Student: How does an antibody grip a helical surface that mixes charges and amides with only scattered greasy side chains?

Tutor: It must repay the cost of displacing water with well-placed polar partners and close packing. Here the surface belongs to 4a-hydroxytetrahydrobiopterin dehydratase from a Betaproteobacteria bacterium. Every structure, gain, loss and tie we discuss is computed, not measured.

Student: The target sequence is MQTIDPEAFMIQLNQALDDALIGPNGWRLVDEKACIERRYSFGNFRSCFAFMTQMALYSEHHDHHPCWQQDGSHLVIELHSHDVAGLSKRDLNWAIEAERLYGKSNPSGDDQSKNAL

The starting Fv, our first baseline, numbered sequentially along each chain, is VH: EVQLVESGGGLVQPGGSLRLSCVASGLDYLGNALSWVRQAPGKGLEWVSAIVGSRSYTYYSDSVKGRFTISRDSSMNTLYLQMDSLRVEDTAVYFCARETLAYNEEDGTYTLVMEYWGQGTLVTVSS VL: QSVVTQPPSVSAAPGQKVTISCSGGSFDDDGNEVSWYQQLPGTAPKLLIYDDSKRPSGIPDRFSGSKSGTSATLDITGLQTGDEADYYCGTFDYSRASWVFGGGTKLTVL

Predicted structure:
């Protein structure tokens, strides 16, 4: 499994995701540790937990799990790949899928995801 | 459907400059990469440069870095390749291509694909 | 990324099967999916296979791809004279954010 240079990773993520989803209000690099962070807000706890349930099933299917913290209707996610001590294509796929599901569960335009395909 | 049409090729002397254009239609998402890929006479395909994302990040192969500049217009419909300090080795047909992300429903994963290609424009660098 | 290598040429008679190989050190299991392109004489490349084995709409099933370890293959069955072309494999190198193509294989149908 190859690591992806963090700068190149964010550019490749931006190929899949709109500009609004890259940077302080979307996916961002954390302290050059080759770890990315995303913060989501939901209308209520139920929506947050439903999103987490879907992403937990995705995580199990791909054997790739986030570190995340949930508080009420808010979710903070950290991603990286322990196997390669950095970012990998598994992190890329996870982040893109998260935005697909978040966009479907939160159609009001907050944190619009999505993109090609 | 996506269509890509290149223009601007021609004959130029070594050390000269040339600007290629690629007019794209049917682009549904501007974040996908647009690339130049070249093919020297009788040779294979060589990736040259790409412009990626809606913020227009640019990448270059080592063979052209510092000499070529990729860009696109404000409408995002026209891709450019400014070629400076041209060498005989730059003689090639230059293709415009667009990458897409293909979704694998079986795995829930994404793959980059060089899906759409233009017909190419010939650049000849000769004294 | 390492070099992507293809044989320079292959040939077979109409109706036969041909296999075109492609090798690259990065092809094993790390998400470096292989795509295949057909270039008919005097034309632009056309996507034949992506994600190692998938066919885009409009590509007949006599074209098939596979990948195992560091080797990828394109199989063409029921060869037709219209299949005479150059065939390229390609992959995206995520570490360098660039595409790498094989040298191409010329298919002659005799």
């Amino acid at each position: 499994m190859q690591t992806i240079d963090p700068e190149a990773f964010m550019i490749q993520l931006n190929q899949a995701l709109d500009d609004a989803l890259i940077g302080p209000n979307g996916w961002r690099l954390v302290d050059e540790k080759a770890c990315i962070e995303r913060r989501y807000s939901f209308g209520n706890f139920r929506s947050c937990f439903a999103f987490m349930t879907q992403m937990a099933l995705y995580s199990e299917h791909h054997d790739h799990h986030p570190c995340w913290q949930q508080d009420g209707s808010h979710l903070v996610i950290e991603l990286h790949s322990h196997d390669v001590a950095g970012l990998s294509k598994r992190d890329l796929n996870w982040a893109i899928e998260a935005e697909r599901l978040y966009g479907k569960s939160n159609p009001s335009g907050d944190d619009q995801s999505k993109n090609a395909l | 459907e996506v269509q890509l049409v290149e223009s601007g090729g021609g004959l130029v002397q070594p050390g000269g400059s040339l600007r290629l254009s690629c007019v794209a239609s049917g682009l549904d998402y501007l974040g996908n990469a647009l690339s130049w890929v070249r093919q020297a006479p009788g040779k294979g395909l060589e990736w040259v440069s790409a412009i990626v994302g809606s913020r227009s990040y640019t990448y270059y192969s080592d063979s052209v870095k510092g000499r070529f500049t990729i860009s696109r217009d404000s409408s995002m419909n026209t891709l450019y390749l400014q070629m400076d300090s041209l060498r005989v080795e730059d003689t090639a047909v230059y293709f415009c291509a667009r990458e897409t992300l293909a979704y694998n429903e079986e795995d829930g994963t994404y793959t980059l694909v060089m899906e759409y290609w233009g017909q190419g424009t010939l650049v000849t660098v000769s004294s | 990324q390492s070099v992507v290598t293809q044989p320079p040429s292959v040939s077979a008679a109409p109706g036969q099967k041909v296999t075109i190989s492609c090798s690259g050190g990065s092809f094993d299991d790390d998400g470096n999916e292989v795509s295949w392109y057909q270039q008919l004489p005097g034309t632009a490349p056309k996507l034949l296979i992506y994600d190692d084995s998938k066919r885009p709409s409009g590509i007949p099933d006599r074209f098939s791809g596979s990948k195992s370890g560091t080797s990828a293959t394109l199989d063409i069955t029921g060869l037709q004279t219209g299949d005479e072309a150059d065939y390229y494999c390609g992959t995206f190198d995520y570490s360098r954010a660039s595409w790498v193509f094989g040298g191409g294989t010329k298919l002659t149908v005799l």

Heavy R55, in CDR-H2, forms a salt bridge with target D19. Is R55K a predicted upgrade or downgrade?

Tutor: Neither; a sideways move. Lysine packs against D19 without the bridge, suggesting that pairing is dispensable here.

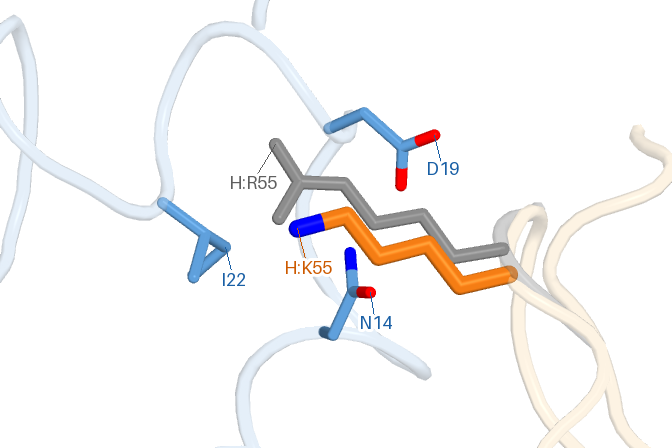
Heavy R55K near target N14, D19 and I22, with the old side chain gray, the new orange and the target blue. These views use one predicted model apiece and draw its polar contacts as dashes; the text follows the consensus of the predictions, so the two can differ.

Student: Light D30, in CDR-L1, grazes target M1. Any binding benefit from D30L?

Tutor: No predicted benefit, no harm. Leucine packs against M1, but light Y94 loses its hydrogen bond to target K89, perhaps cancelling the gain.

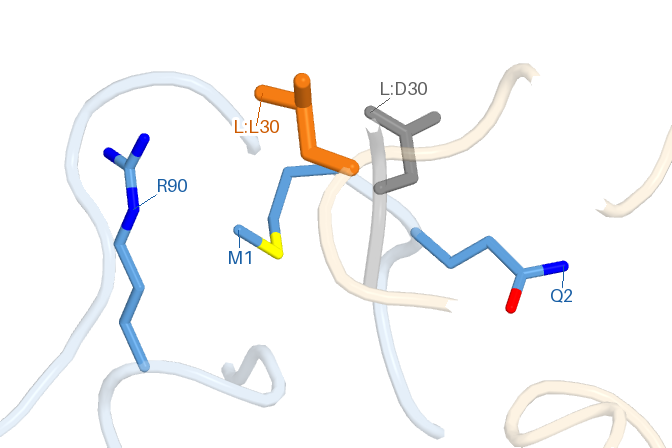
Light D30L near target M1, Q2 and R90.

Student: Heavy N32 brushes target Q15, light E33 pairs with K89, and light F92 rests on Q12. Sort heavy N32S with light E33Y/F92T: stronger, weaker or no change?

Tutor: Much weaker in the prediction, with no reliable placement on the target. Losing a charge pair and an aromatic contact could explain it, but no edit is isolated.

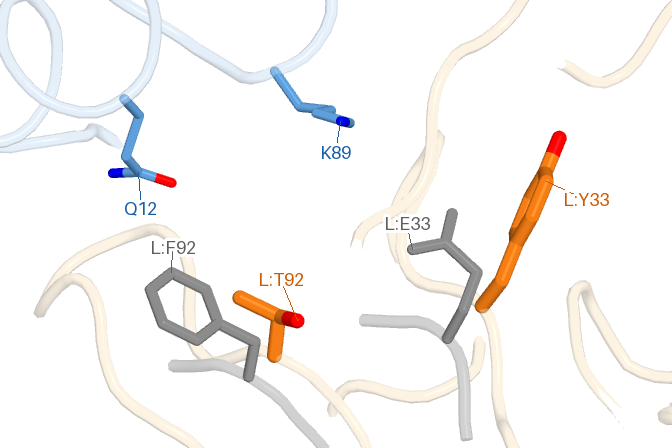
Light E33Y/F92T near target Q12 and K89.

Student: Heavy E106, in CDR-H3, skims target H61. Which way does E106S move predicted binding?

Tutor: Sideways. Serine makes no lasting contact, so the glutamate probably contributes little.

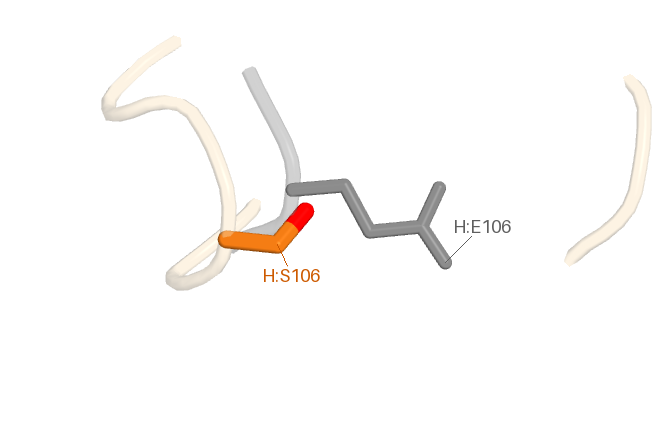
Heavy E106S, with no target residue close enough to draw.

Student: Heavy G31, in CDR-H1, lightly touches target N14 and Q15. Does G31N help?

Tutor: Yes, a predicted benefit, and it becomes the baseline. Asparagine hydrogen-bonds to D19 and the backbone of N14 and L17, and packs against Q15. The amide apparently reaches partners glycine cannot, outweighing heavy R55's lost bridge to D19.

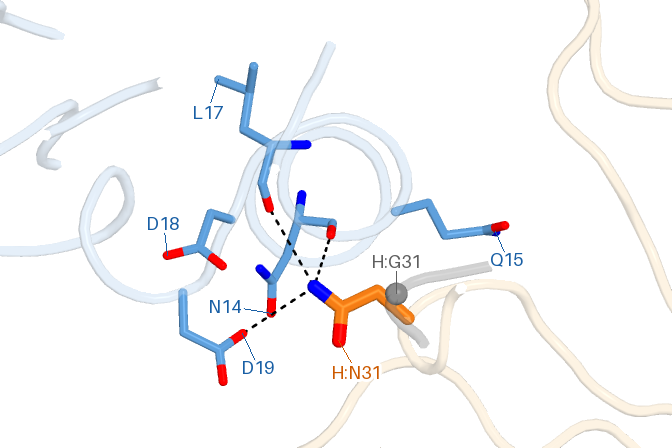
Heavy G31N near target N14, Q15, L17 and D19.

Student: Besides that asparagine, heavy D107 bonds to target H61 and H62, and light N32 grazes Q2. Which bin for heavy N31V/D107E with light N32S?

Tutor: Weaker binder, as modelled. Glutamate keeps both bonds, serine loses touch, and valine only brushes N14. Valine's inability to replace the amide's bonds is a plausible cause.

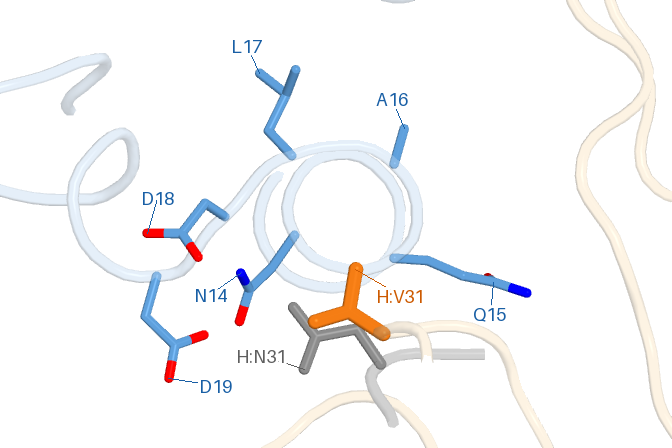
Heavy N31V near target N14, Q15, L17 and D19.

Student: Heavy A33's backbone bonds to target Q15. Is heavy N31V/A33S with light N32S an upgrade or downgrade?

Tutor: A large predicted downgrade, with no trustworthy pose. Compared with the previous candidate, it adds A33S and lacks D107E, so position 33 may be sensitive, though that is unproven.

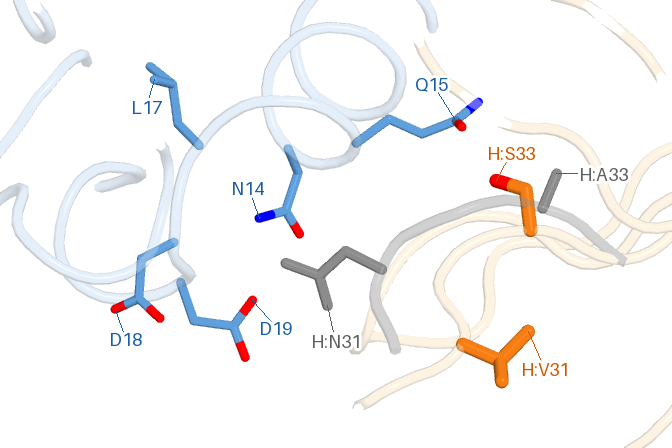
Heavy N31V/A33S overlaid on the baseline's pose, near target N14, Q15 and D19.

Student: Heavy L112 skims target Q12 and Q15. In CDR-L3, light S95 skims Q2 and T3, while A97 has no stable contact. Any benefit from heavy L112Y with light S95N/A97F?

Tutor: Yes, a predicted gain, and all three carry forward. Both rings pack against Q12 and Q15, tyrosine hydrogen-bonds to Q12, and asparagine bonds to the backbone of T3 and D5. Heavy G53 and S54 gain bonds to Q15 and N14, though heavy N31 loses D19. Longer reach probably fills gaps, but the credit is shared.

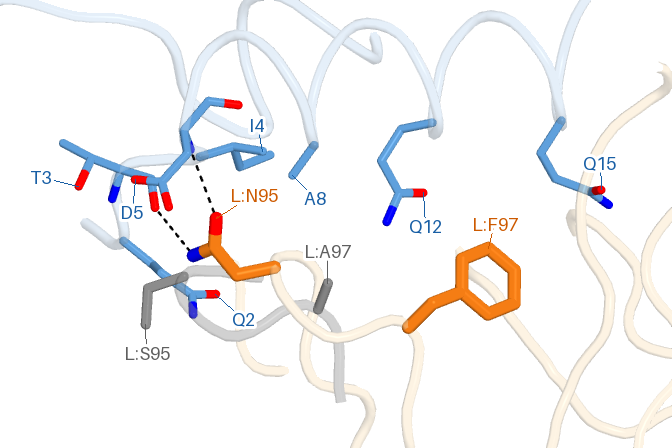
Light S95N/A97F near target T3, I4, D5, Q12 and Q15.

Student: Heavy L30 has no persistent target contact. Stronger, weaker or unchanged with L30S?

Tutor: No predicted change. Serine also stays clear, so this position seems peripheral.

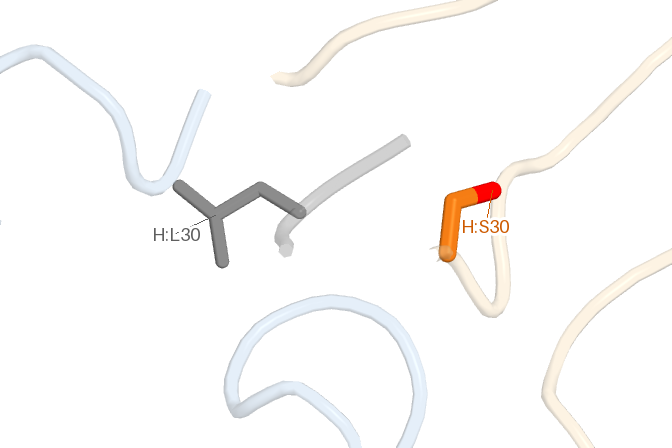
Heavy L30S, with the old binder overlaid on the new pose and no target residue close enough to draw.

Student: Light F97 lies against target Q12 and Q15. Upgrade or downgrade for F97Y?

Tutor: A predicted downgrade. Tyrosine keeps the packing and hydrogen-bonds to Q15, but heavy A33, G53 and S54 lose backbone bonds to Q15 and N14. The hydroxyl may disrupt that network.

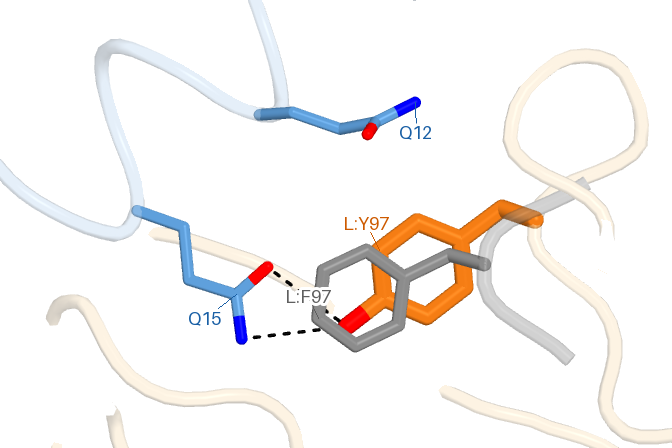
Light F97Y near target Q12 and Q15.

Student: Heavy L101, in CDR-H3, sits against target A16. Anything gained from L101F?

Tutor: Nothing; it's a predicted liability. The ring also reaches I96, but heavy A33, V52 and S54 lose contacts with Q15 and N14. Its bulk may shift the fit.

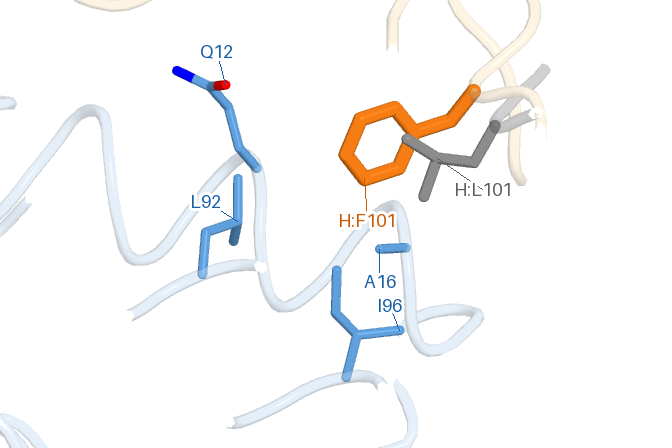
Heavy L101F near target Q12, A16, L92 and I96.

Student: Heavy G53's backbone bonds to target Q15, heavy Y103 grazes E97 and R100, and light D30 now contacts M1 and pairs with R90. Where does heavy G53T/Y103W with light D30N fall?

Tutor: Under no change, as computed. Tryptophan packs against I96 and E97, threonine loses contact, and asparagine keeps M1 without the salt bridge. Gains and losses may balance.

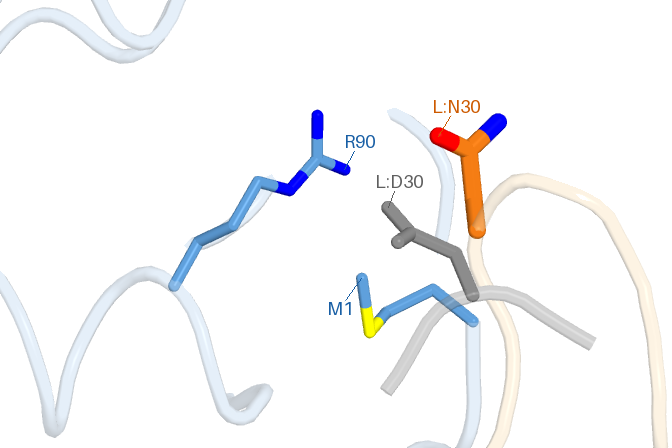
Light D30N near target M1 and R90.

Student: Light Y94 packs against target I4, K89 and L92, and its backbone bonds to Q12. Is Y94K an upgrade or downgrade?

Tutor: A large predicted downgrade. Lysine keeps I4 and Q12 but loses K89 and L92, and heavy backbone bonds to N14 and Q15 disappear. A positive chain beside K89 probably substitutes poorly for a broad ring.

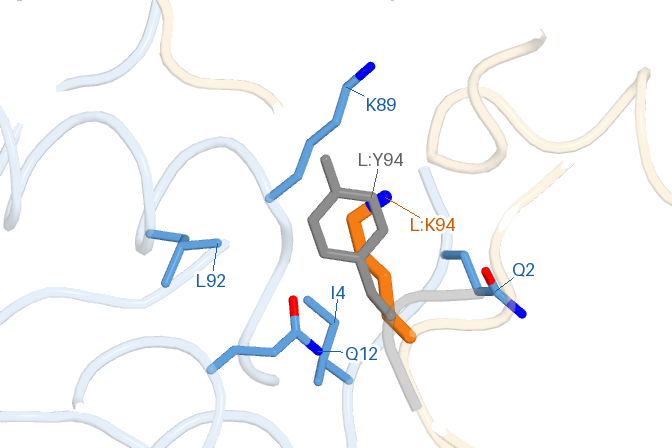
Light Y94K near target I4, Q12, K89 and L92.

Student: Heavy A33 packs against and bonds to target Q15, and light E33 pairs with K89. Any benefit from heavy A33Y with light E33D/Y94H?

Tutor: None; modelled binding weakens. Heavy Y33 loses the backbone bond, aspartate keeps the bridge, and histidine adds a bond to Q12 but misses L92. That missing packing echoes Y94K, though any of these edits could contribute.

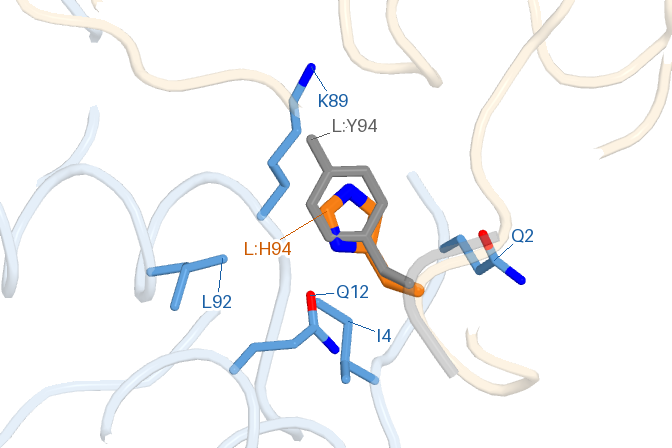
Light Y94H near target I4, Q12, K89 and L92.

Student: Heavy Y103, in CDR-H3, still only skims target E97 and R100. Which bin for Y103R?

Tutor: Much stronger predicted binding, making it the baseline. Arginine forms a salt bridge with E97 and packs against R100. The charge pair, unavailable to tyrosine or tryptophan, apparently outweighs repulsion from R100.

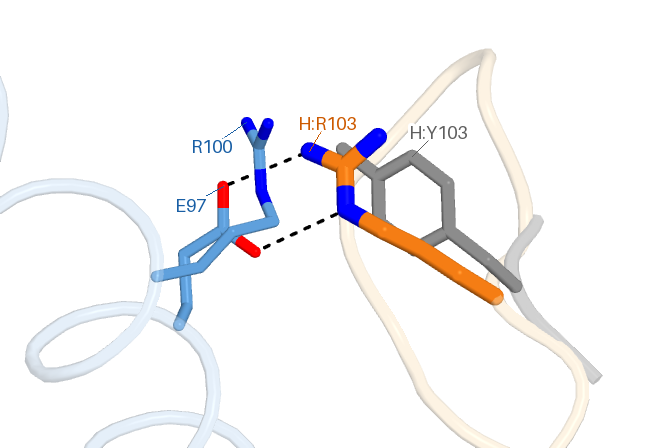
Heavy Y103R near target E97 and R100.

Student: Heavy N31 now just brushes target Q15, and heavy R55 contacts N14 and again bridges to D19. Heavy Y110 packs against I96 and E97 and bonds to K89, N93 and E97. Upgrade or downgrade for heavy N31K/R55G/Y110W?

Tutor: A predicted downgrade. Lysine pairs with D19 and bonds to the backbone of N14 and L17, tryptophan keeps tyrosine's bonds and packs more widely, and glycine loses contact. Heavy T109 and Y112 lose packing against N93 and Q15. These contacts don't single out a cause.

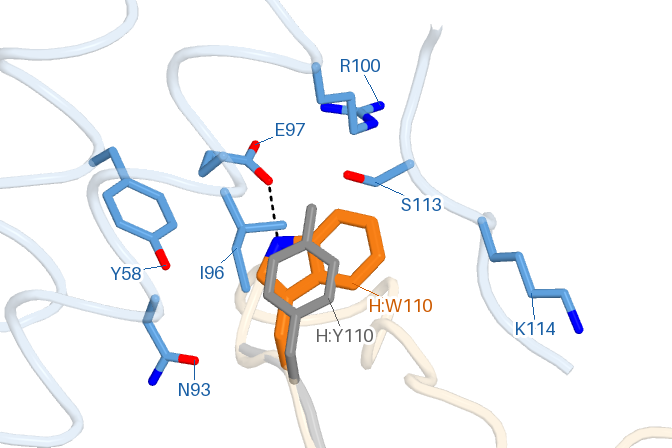
Heavy Y110W near target N93, I96, E97 and R100.

Student: Which design comes out best?

Tutor: Heavy G31N/Y103R/L112Y with light S95N/A97F, predicted to bind far better than the start, with a confidently modelled interface: VH: EVQLVESGGGLVQPGGSLRLSCVASGLDYLNNALSWVRQAPGKGLEWVSAIVGSRSYTYYSDSVKGRFTISRDSSMNTLYLQMDSLRVEDTAVYFCARETLARNEEDGTYTYVMEYWGQGTLVTVSS VL: QSVVTQPPSVSAAPGQKVTISCSGGSFDDDGNEVSWYQQLPGTAPKLLIYDDSKRPSGIPDRFSGSKSGTSATLDITGLQTGDEADYYCGTFDYNRFSWVFGGGTKLTVL

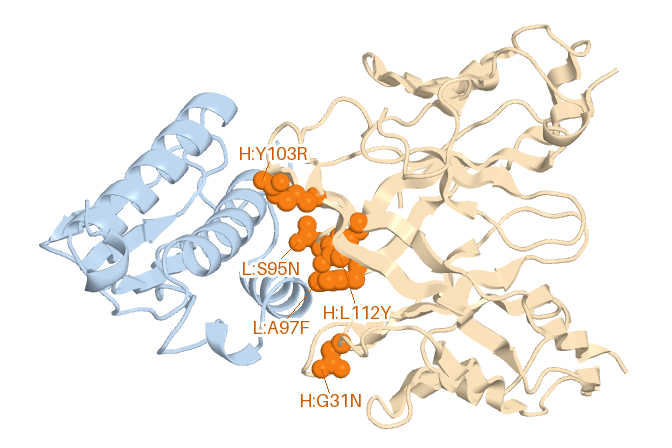
The final complex, with the target pale blue, the binder pale orange and side chains changed from the start as orange spheres.

Student: So what does this target want?

Tutor: The predictions favor arginine at heavy 103 for target E97, and tyrosine at light 94 across I4, K89 and L92. As a group, they favor heavy Y112 and light F97 around Q12, with light N95 bonding to the target's N-terminal backbone. Heavy N31 helps when introduced, though its contacts later fade.

Heavy 52 to 55 hold target N14, Q15 and D19, heavy 107 to 110 supply backbone bonds and packing, and light E33 pairs with K89. Heavy 30 and 106 tolerate serine.

The predictions disfavor lysine at light 94, tyrosine at light 97 and phenylalanine at heavy 101. They also suggest caution with heavy 33 and valine at heavy 31, both seen only in combinations. An added contact can cost more than it brings if the surrounding fit suffers.